User: A glutamate sits beside a patch of leucines on the strands of my target, the PDZ domain of mouse Delphilin. What does a nanobody need to fit there?

Target sequence: MPATNQGWPEDFGFQLGGSGPCFVIEVAEGSSAHAGGLRPGDQILEVEGLAVGGLSRERIVRLARRCPRVPPSLGVLPG

Starting binder: DVQLVESGGGLVQPGGSLRLSCAASGRTFSTYIQGWFRQAPGKEREFIGAISSKGGSPYYALSEKGRFTISRDNSKNTLYLQMNSLRPEDTAVYYCAAGKWYHPGRGLAETYWGQGTLVTVSS

Here is the predicted structure of the unmutated complex.
């Protein structure tokens, strides 16, 4: 588990693709993301309770990296 | 646990309209992101759109350009899908879903699915 969100999402073992909504492309086996239940195709719709379904990948990453909770909580639906 | 029950499906002519409902029971409806999906025979399940747990503006898959409207009524624990200008290609089983939370300190979160409601668009 990374100590900060500075490397989110990659340091947590996943990658994001698409735009509005962004979705999980890959999840590394053995990563914190995999252990937490993220799977390829999951759409990222909320970060710490904020709606992000219309935001670009870059904006979501910036938001997540600034969150005080490590890792930030995510609201997802499958693709 | 959350239980989801879709209703309002049926046979409708091309160009018609239909409103689907998804009633939730069990845990508090307002704690979940909700969305609509559909699955036509022989095809993969397709995302239609979603609305956040706090409400606000719904988000739609790009392919649903303006024909479908999602809304929710937290006082009735119900999610709605208004479908207009229906086409035969819209024939599918429609599912509502309550999203999972990836949250520190909780176990694996699961997506909850309804049983589906059939919409048939045919002359």
């Amino acid at each position: 588990m990374p100590a900060t969100n500075q490397g989110w999402p990659e340091d947590f073992g996943f990658q994001l693709g698409g735009s509005g909504p962004c979705f999980v492309i890959e999840v590394a086996e053995g990563s914190s993301a995999h252990a937490g239940g993220l799977r390829p195709g999951d759409q990222i719709l909320e970060v710490e309770g904020l709606a992000v379904g219309g935001l670009s990948r870059e904006r979501i990453v910036r938001l997540a990296r600034r969150c005080p909770r490590v890792p930030p909580s995510l609201g997802v639906l499958p693709g | 646990d959350v239980q989801l029950v879709e209703s309002g499906g049926g046979l409708v002519q091309p160009g018609g309209s239909l409103r689907l409902s998804c009633a939730a029971s069990g845990r508090t409806f307002s704690t979940y992101i909700q969305g609509w999906f559909r699955q036509a025979p022989g095809k993969e399940r397709e995302f239609i759109g979603a609305i956040s747990s706090k409400g606000g503006s719904p988000y739609y898959a790009l392919s649903e350009k303006g024909r479908f409207t999602i809304s929710r009524d937290n006082s009735k624990n119900t999610l709605y899908l208004q479908m207009n200008s229906l086409r035969p290609e819209d024939t599918a089983v429609y599912y509502c879903a309550a999203g999972k939370w990836y949250h520190p300190g909780r176990g694996l979160a699961e997506t909850y699915w309804g049983q589906g409601t059939l919409v048939t668009v045919s002359s």

Advisor: Every structure and binding outcome here is a computed prediction, with no experimental measurement behind it. Numbering runs sequentially along each chain, without an antibody scheme.

That glutamate is target Glu46, which meets binder Ile33 in CDR1, Ser52 and Ser53 in CDR2, and Trp101 in CDR3. CDR3 also pairs its backbone with the target strand running from Leu74 to Leu77. The starting binder is the first parent sequence, and each variant is compared with the parent of the moment.

User: Binder Tyr59, in CDR2, hydrogen-bonds to the backbone of target Gly20 and lies against Gly20, Pro21, Gly53 and Gly54. Does Tyr59Val improve affinity?

Advisor: Yes, predicted affinity improves, and the mutation enters the parent sequence. Valine keeps only the contact with target Gly53. A compact side chain may suit these glycine-rich loops better than a large ring, even at the cost of a hydrogen bond.

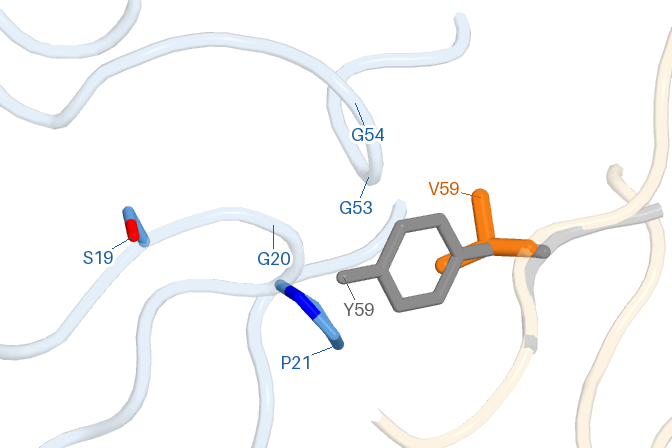
Tyr59Val near target Gly20, Pro21, Gly53 and Gly54, with the old side chain gray, the new one orange and target residues blue. Each close-up shows one of several predicted models, with close polar atoms joined by dashes; a bond that most other predictions lack is treated as absent in the text.

User: Binder Ser53 hydrogen-bonds to target Glu46 through both backbone and side chain, while Ala98 in CDR3 grazes target Leu77. Is Ser53Lys + Ala98Trp beneficial, detrimental or neutral?

Advisor: Detrimental, by prediction. No reliable bound arrangement emerges. Losing the serine hydroxyl or crowding in a tryptophan could be responsible, but the two effects cannot be separated.

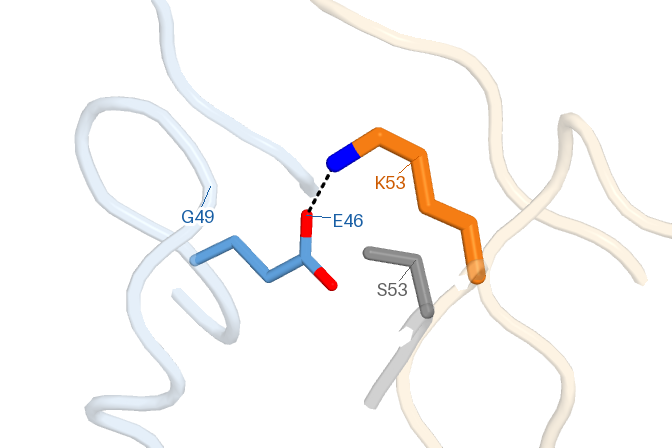
Ser53Lys beside target Glu46 and Gly49.

User: Binder Lys100, in CDR3, forms a salt bridge with target Asp42, hydrogen-bonds to the Gly37 backbone, and both touches Val76 and pairs backbones with it. Which way does binding move with Ala98Ser + Lys100Asp?

Advisor: Sharply downward in the prediction, with no dependable placement of the binder. An aspartate near target Asp42 plausibly turns attraction into repulsion, although the serine may contribute too.

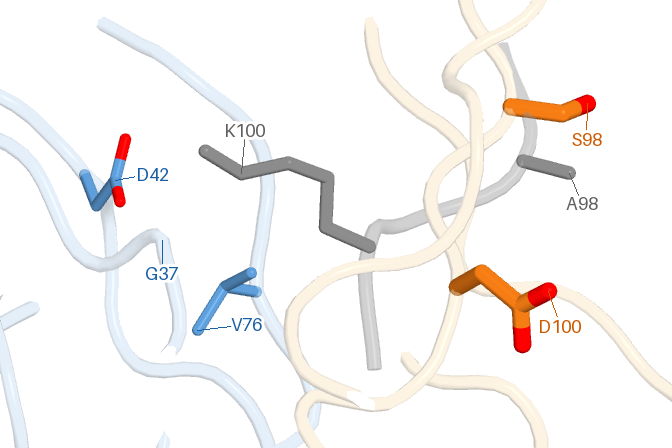
Ala98Ser + Lys100Asp with target Gly37, Asp42 and Val76.

User: Binder Ile33 rests against target Leu45, Glu46, Gly75 and Leu77. Would binding suffer with Ile33Val?

Advisor: No, it is predicted to improve, so Val33 is carried forward. Valine still reaches target Leu45, Gly75 and Leu77. Binder Ala50 gains contact with target Leu45, and binder Ala109 a backbone hydrogen bond with target Gly36, while binder Lys100 loses its salt bridge and its hold on target Val76. Removing one carbon may let the binder settle differently on the hydrophobic patch.

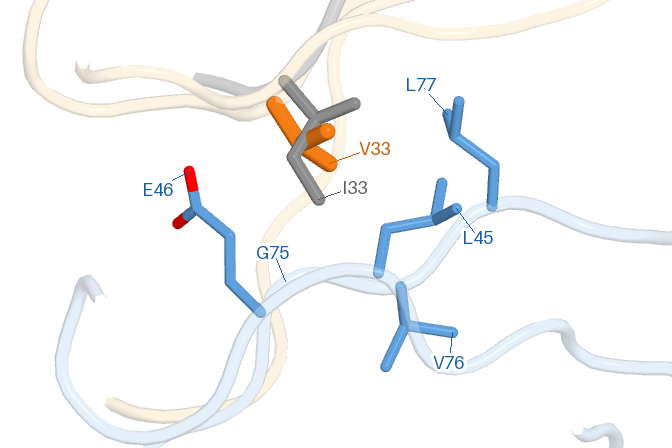
Ile33Val against target Leu45, Glu46, Gly75 and Leu77.

User: With binder Val33 on those two leucines and the glycine, does Val33Arg improve affinity?

Advisor: No, predicted affinity drops steeply, and no trustworthy complex forms. A long, charged side chain is probably hard to accommodate between the target's leucines.

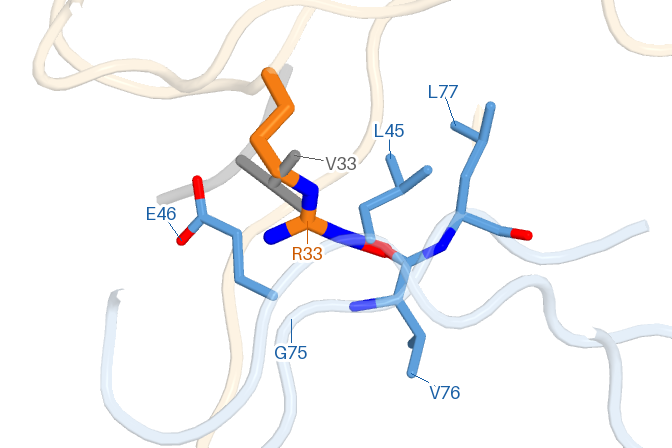
Val33Arg among target Leu45, Glu46, Gly75 and Leu77.

User: Binder Lys54, in CDR2, brushes target Glu46 and Gly49, and Leu108, in CDR3, just reaches target Gly36. Which label fits Lys54Phe + Leu108Ala: beneficial, detrimental or neutral?

Advisor: Detrimental, as modelled. The phenylalanine lies against target Gly49, and the alanine skims Gly36 and Gly37. Binder Trp101 gains contact with target Gly75, but binder Ser52 loses a hydrogen bond to target Glu46. That loss may matter, though neither mutation can be blamed alone.

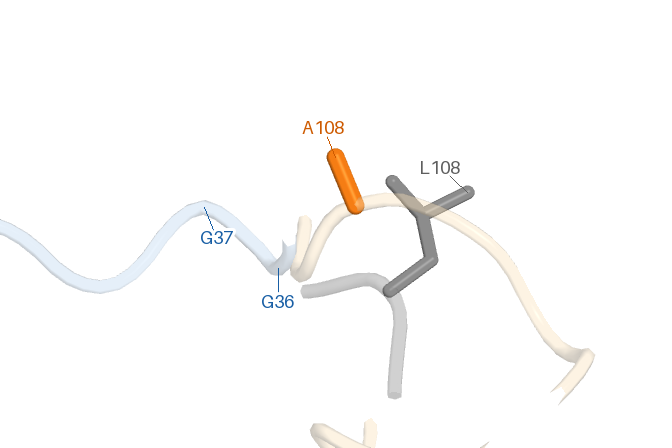
Leu108Ala next to target Gly36 and Gly37.

User: Starting from that same light touch on target Gly36, where does binding go with Leu108Ile?

Advisor: Nowhere; predicted binding stays about flat, and the parent keeps leucine. Isoleucine makes the same marginal contact, so the branching of this side chain seems to matter little.

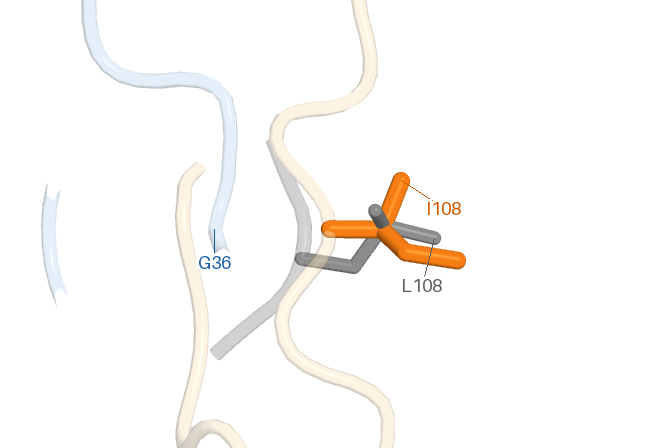
Leu108Ile next to target Gly36.

User: Binder Gln34, in CDR1, grazes target Leu77, and binder Lys100 now only skims target Leu74, Gly75 and Val76. Would Gln34Met + Lys100Gly hurt binding?

Advisor: No, computed binding improves, and both mutations join the parent sequence. Met34 still only grazes the leucine, while Gly100 forms a backbone hydrogen bond with target Val76. Binder Val59, Trp101 and Tyr102 gain contacts with target Pro21, Gly75 and Leu38, respectively. Hydrogen bonds from binder Ser52 to target Glu46 and binder Ala109 to target Gly36 disappear. Glycine's flexibility may help CDR3 align with the strand, but methionine's share is unknown.

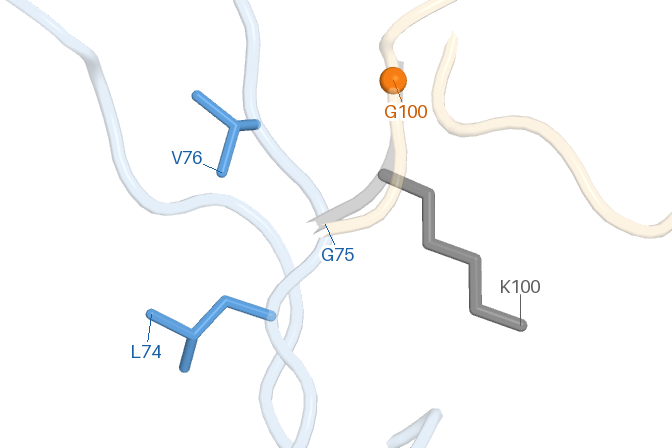
Lys100Gly along target Leu74, Gly75 and Val76.

User: Binder Lys54 has only slight contact with target Glu46. Does Lys54Gly raise affinity?

Advisor: No, predicted affinity is steady, and lysine stays. Glycine also brushes the glutamate, while binder Val33 loses contact with target Leu77. The lysine's charge apparently adds little despite the nearby acid.

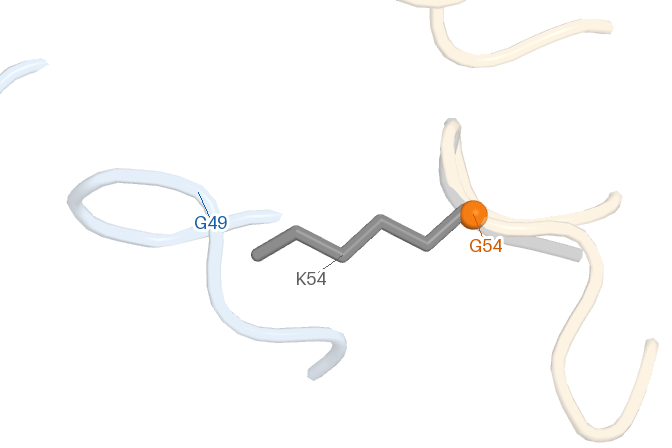
Lys54Gly near target Gly49.

User: Binder Gly99, in CDR3, lightly touches target Val76 and Leu77. Would you call Gly99Tyr beneficial, detrimental or neutral?

Advisor: Strongly detrimental in the prediction. The binder docks differently, with the tyrosine against target Gly17 and Arg57 and hydrogen-bonded to the Gly18 backbone. The ring probably has no room in the original arrangement, so these new contacts suggest displacement.

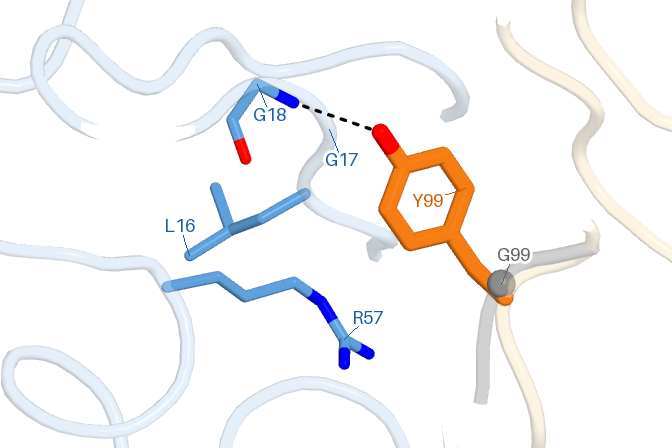
Gly99Tyr near target Gly17, Gly18 and Arg57, with the parent binder overlaid on the variant's pose.

User: Binder Ser52 sits against target Glu46 and Ala51. In which direction does Ser52Lys move binding?

Advisor: Far downward, as computed, leaving no credible docking. Lysine could in principle pair with the glutamate, but its length likely prevents it from fitting where serine does.

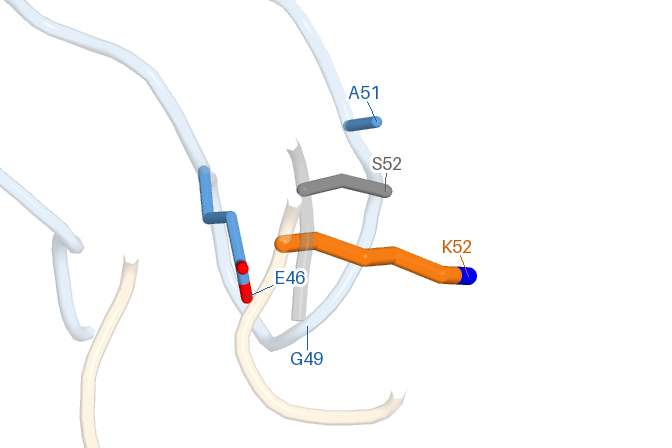
Ser52Lys with target Glu46, Gly49 and Ala51.

User: Binder Val59 now contacts target Pro21 and Gly53. If Val59Tyr were made in this parent, would binding suffer?

Advisor: Yes, predicted binding suffers. Tyrosine keeps both contacts and again touches and hydrogen-bonds to target Gly20, but binder framework residue Phe47 loses contact with target Pro21. Valine is thus preferred in two backgrounds, perhaps because the ring disturbs how its neighbors sit.

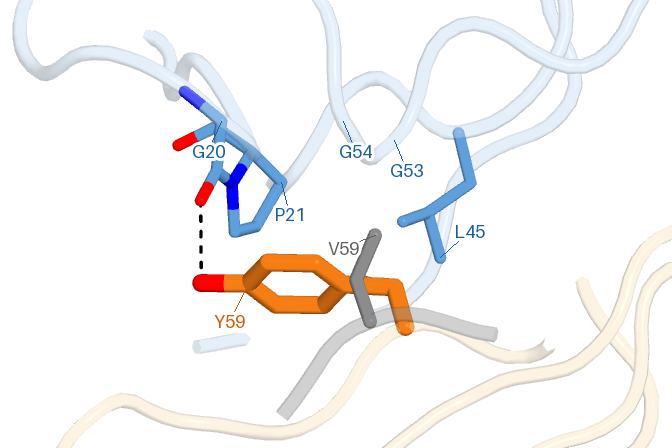
Val59Tyr beside target Gly20, Pro21 and Gly53.

User: Binder Thr111, in CDR3, leans on target Pro78. Is affinity better with Thr111Phe?

Advisor: No, modelled affinity holds about level, so threonine remains. Phenylalanine spreads across target Val76, Leu77 and Pro78. There is evidently room, but the contacts do not explain why the extra coverage brings no gain.

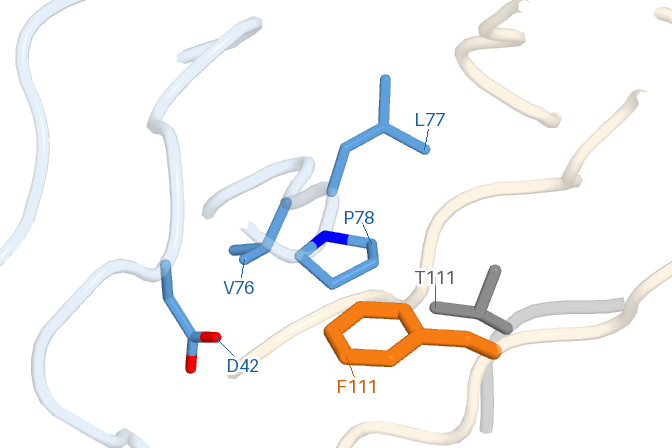
Thr111Phe with target Val76, Leu77 and Pro78.

User: Binder Ser53 still hydrogen-bonds to target Glu46, and binder Thr111 still meets target Pro78. Is Ser53Leu + Thr111Ser beneficial, detrimental or neutral?

Advisor: Detrimental by a wide predicted margin. Leucine hardly reaches the glutamate, losing the hydrogen bonds, and serine hardly reaches the proline. Both variants that replace Ser53 fare worse, which suggests its bonds matter, but each carries a second mutation.

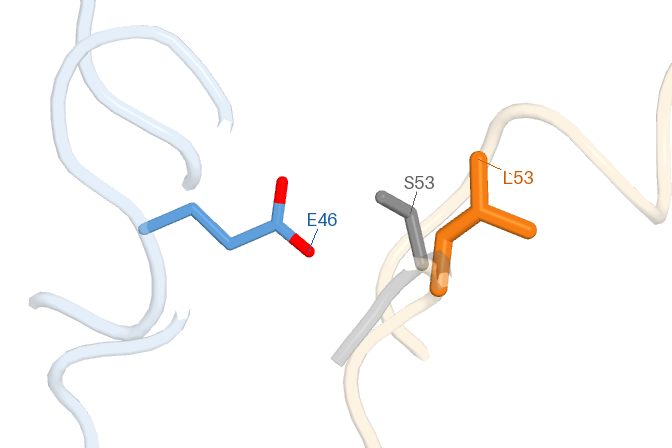
Ser53Leu facing target Glu46.

User: Given binder Gly99's light contact with target Val76 and Leu77, which way does Gly99Ser take binding?

Advisor: Downward, according to the prediction. Serine presses against target Leu77. Even this small side chain may crowd the strand or restrict a backbone shape that glycine adopts easily.

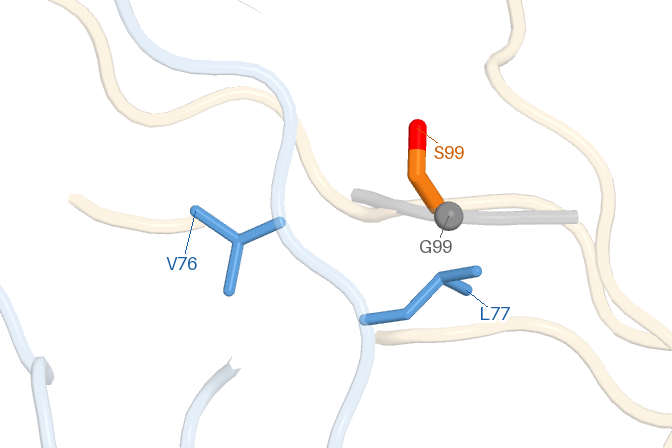
Gly99Ser beside target Val76 and Leu77.

User: Would binding suffer if Gly99Val replaced the same glycine next to those two target residues?

Advisor: Yes, it is expected to suffer badly, and the binder finds no well-defined position. Branched valine and bulky tyrosine both cost more than serine, consistent with very limited space.

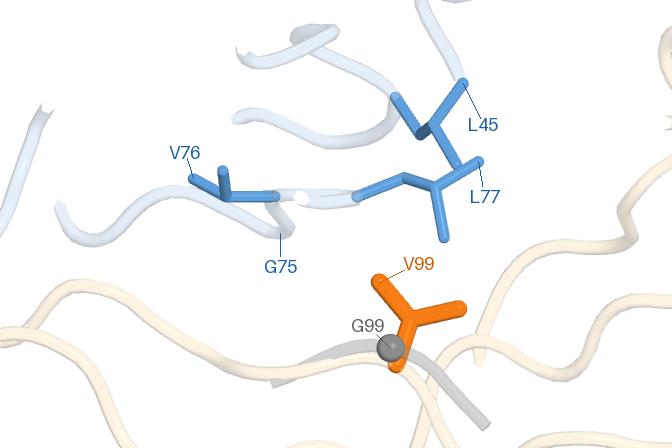
Gly99Val with target Leu45, Gly75, Val76 and Leu77.

User: In the present parent, binder Val33 touches target Leu45, Glu46, Gly75 and Leu77. Does Val33Arg improve affinity here?

Advisor: No, predicted affinity again falls steeply. This time arginine forms a salt bridge with target Glu46 and contacts Leu45, Gly75 and Val76, but no longer Leu77. Binder Trp101 gains target Gly49, while binder Pro104 loses target Ser73. The salt bridge probably cannot repay the cost of putting bulk and charge on a hydrophobic patch.

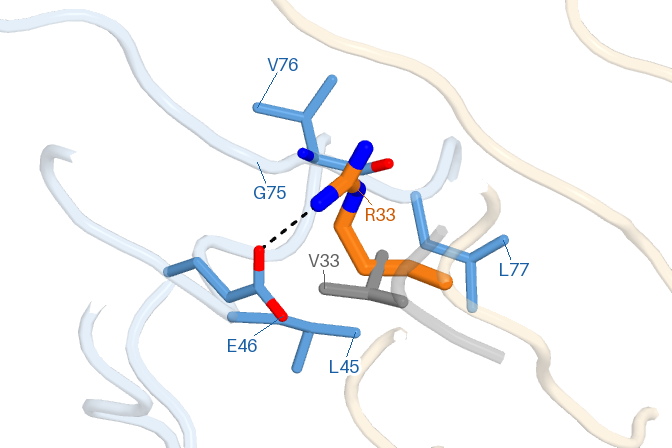
Val33Arg with target Leu45, Glu46, Gly75, Val76 and Leu77.

User: Which design comes out best overall?

Advisor: The one carrying Ile33Val + Gln34Met + Tyr59Val + Lys100Gly. Its predicted binding is far better than the starting binder's, and its interface is modelled with confidence.

Final binder: DVQLVESGGGLVQPGGSLRLSCAASGRTFSTYVMGWFRQAPGKEREFIGAISSKGGSPVYALSEKGRFTISRDNSKNTLYLQMNSLRPEDTAVYYCAAGGWYHPGRGLAETYWGQGTLVTVSS

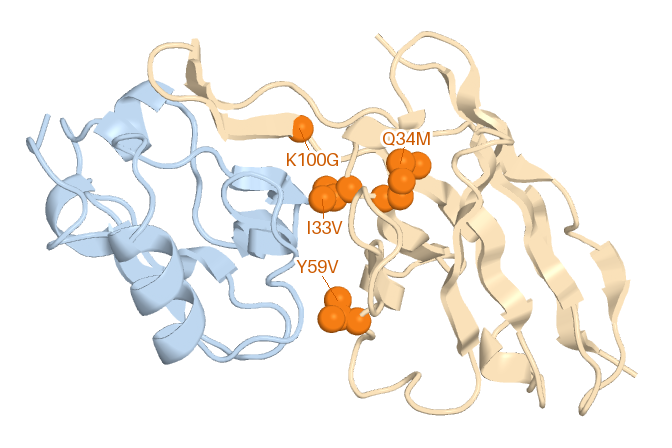
The whole final complex, with the target pale blue, the binder pale orange and side chains that differ from the start as orange spheres.

User: So what does this target want from a binder?

Advisor: The predictions favor a CDR3 that lies close along the target's strand, with binder Gly100 and Tyr102 pairing backbones with target Val76 and Leu74. Binder Trp101 and Tyr102 supply aromatic surface around target Leu74, binder Pro104 meets target Arg69, Pro71 and Ser73, and the backbone of binder Leu108 bonds to target Gly36. Binder Phe37, Thr111 and Trp113 gather around target Pro78, while binder Phe47 covers target Pro21 and Gln43.

Elsewhere they favor small binder residues: valine at 33 for the leucine patch, valine at 59 for the glycine-rich loops, and glycine at 99. Serines at 52 and 53 appear to suit target Glu46, though the evidence for Ser53, like that for Met34 and Gly100, comes from paired mutations. Binder positions 54, 108 and 111 tolerate the single changes tried, without gain.

They disfavor every side chain tried at binder position 99, long positive residues at 33 or 52 despite the neighboring glutamate, and possibly an acid at 100. On this surface, a close fit appears to count for more than an added contact, hydrogen bond or salt bridge.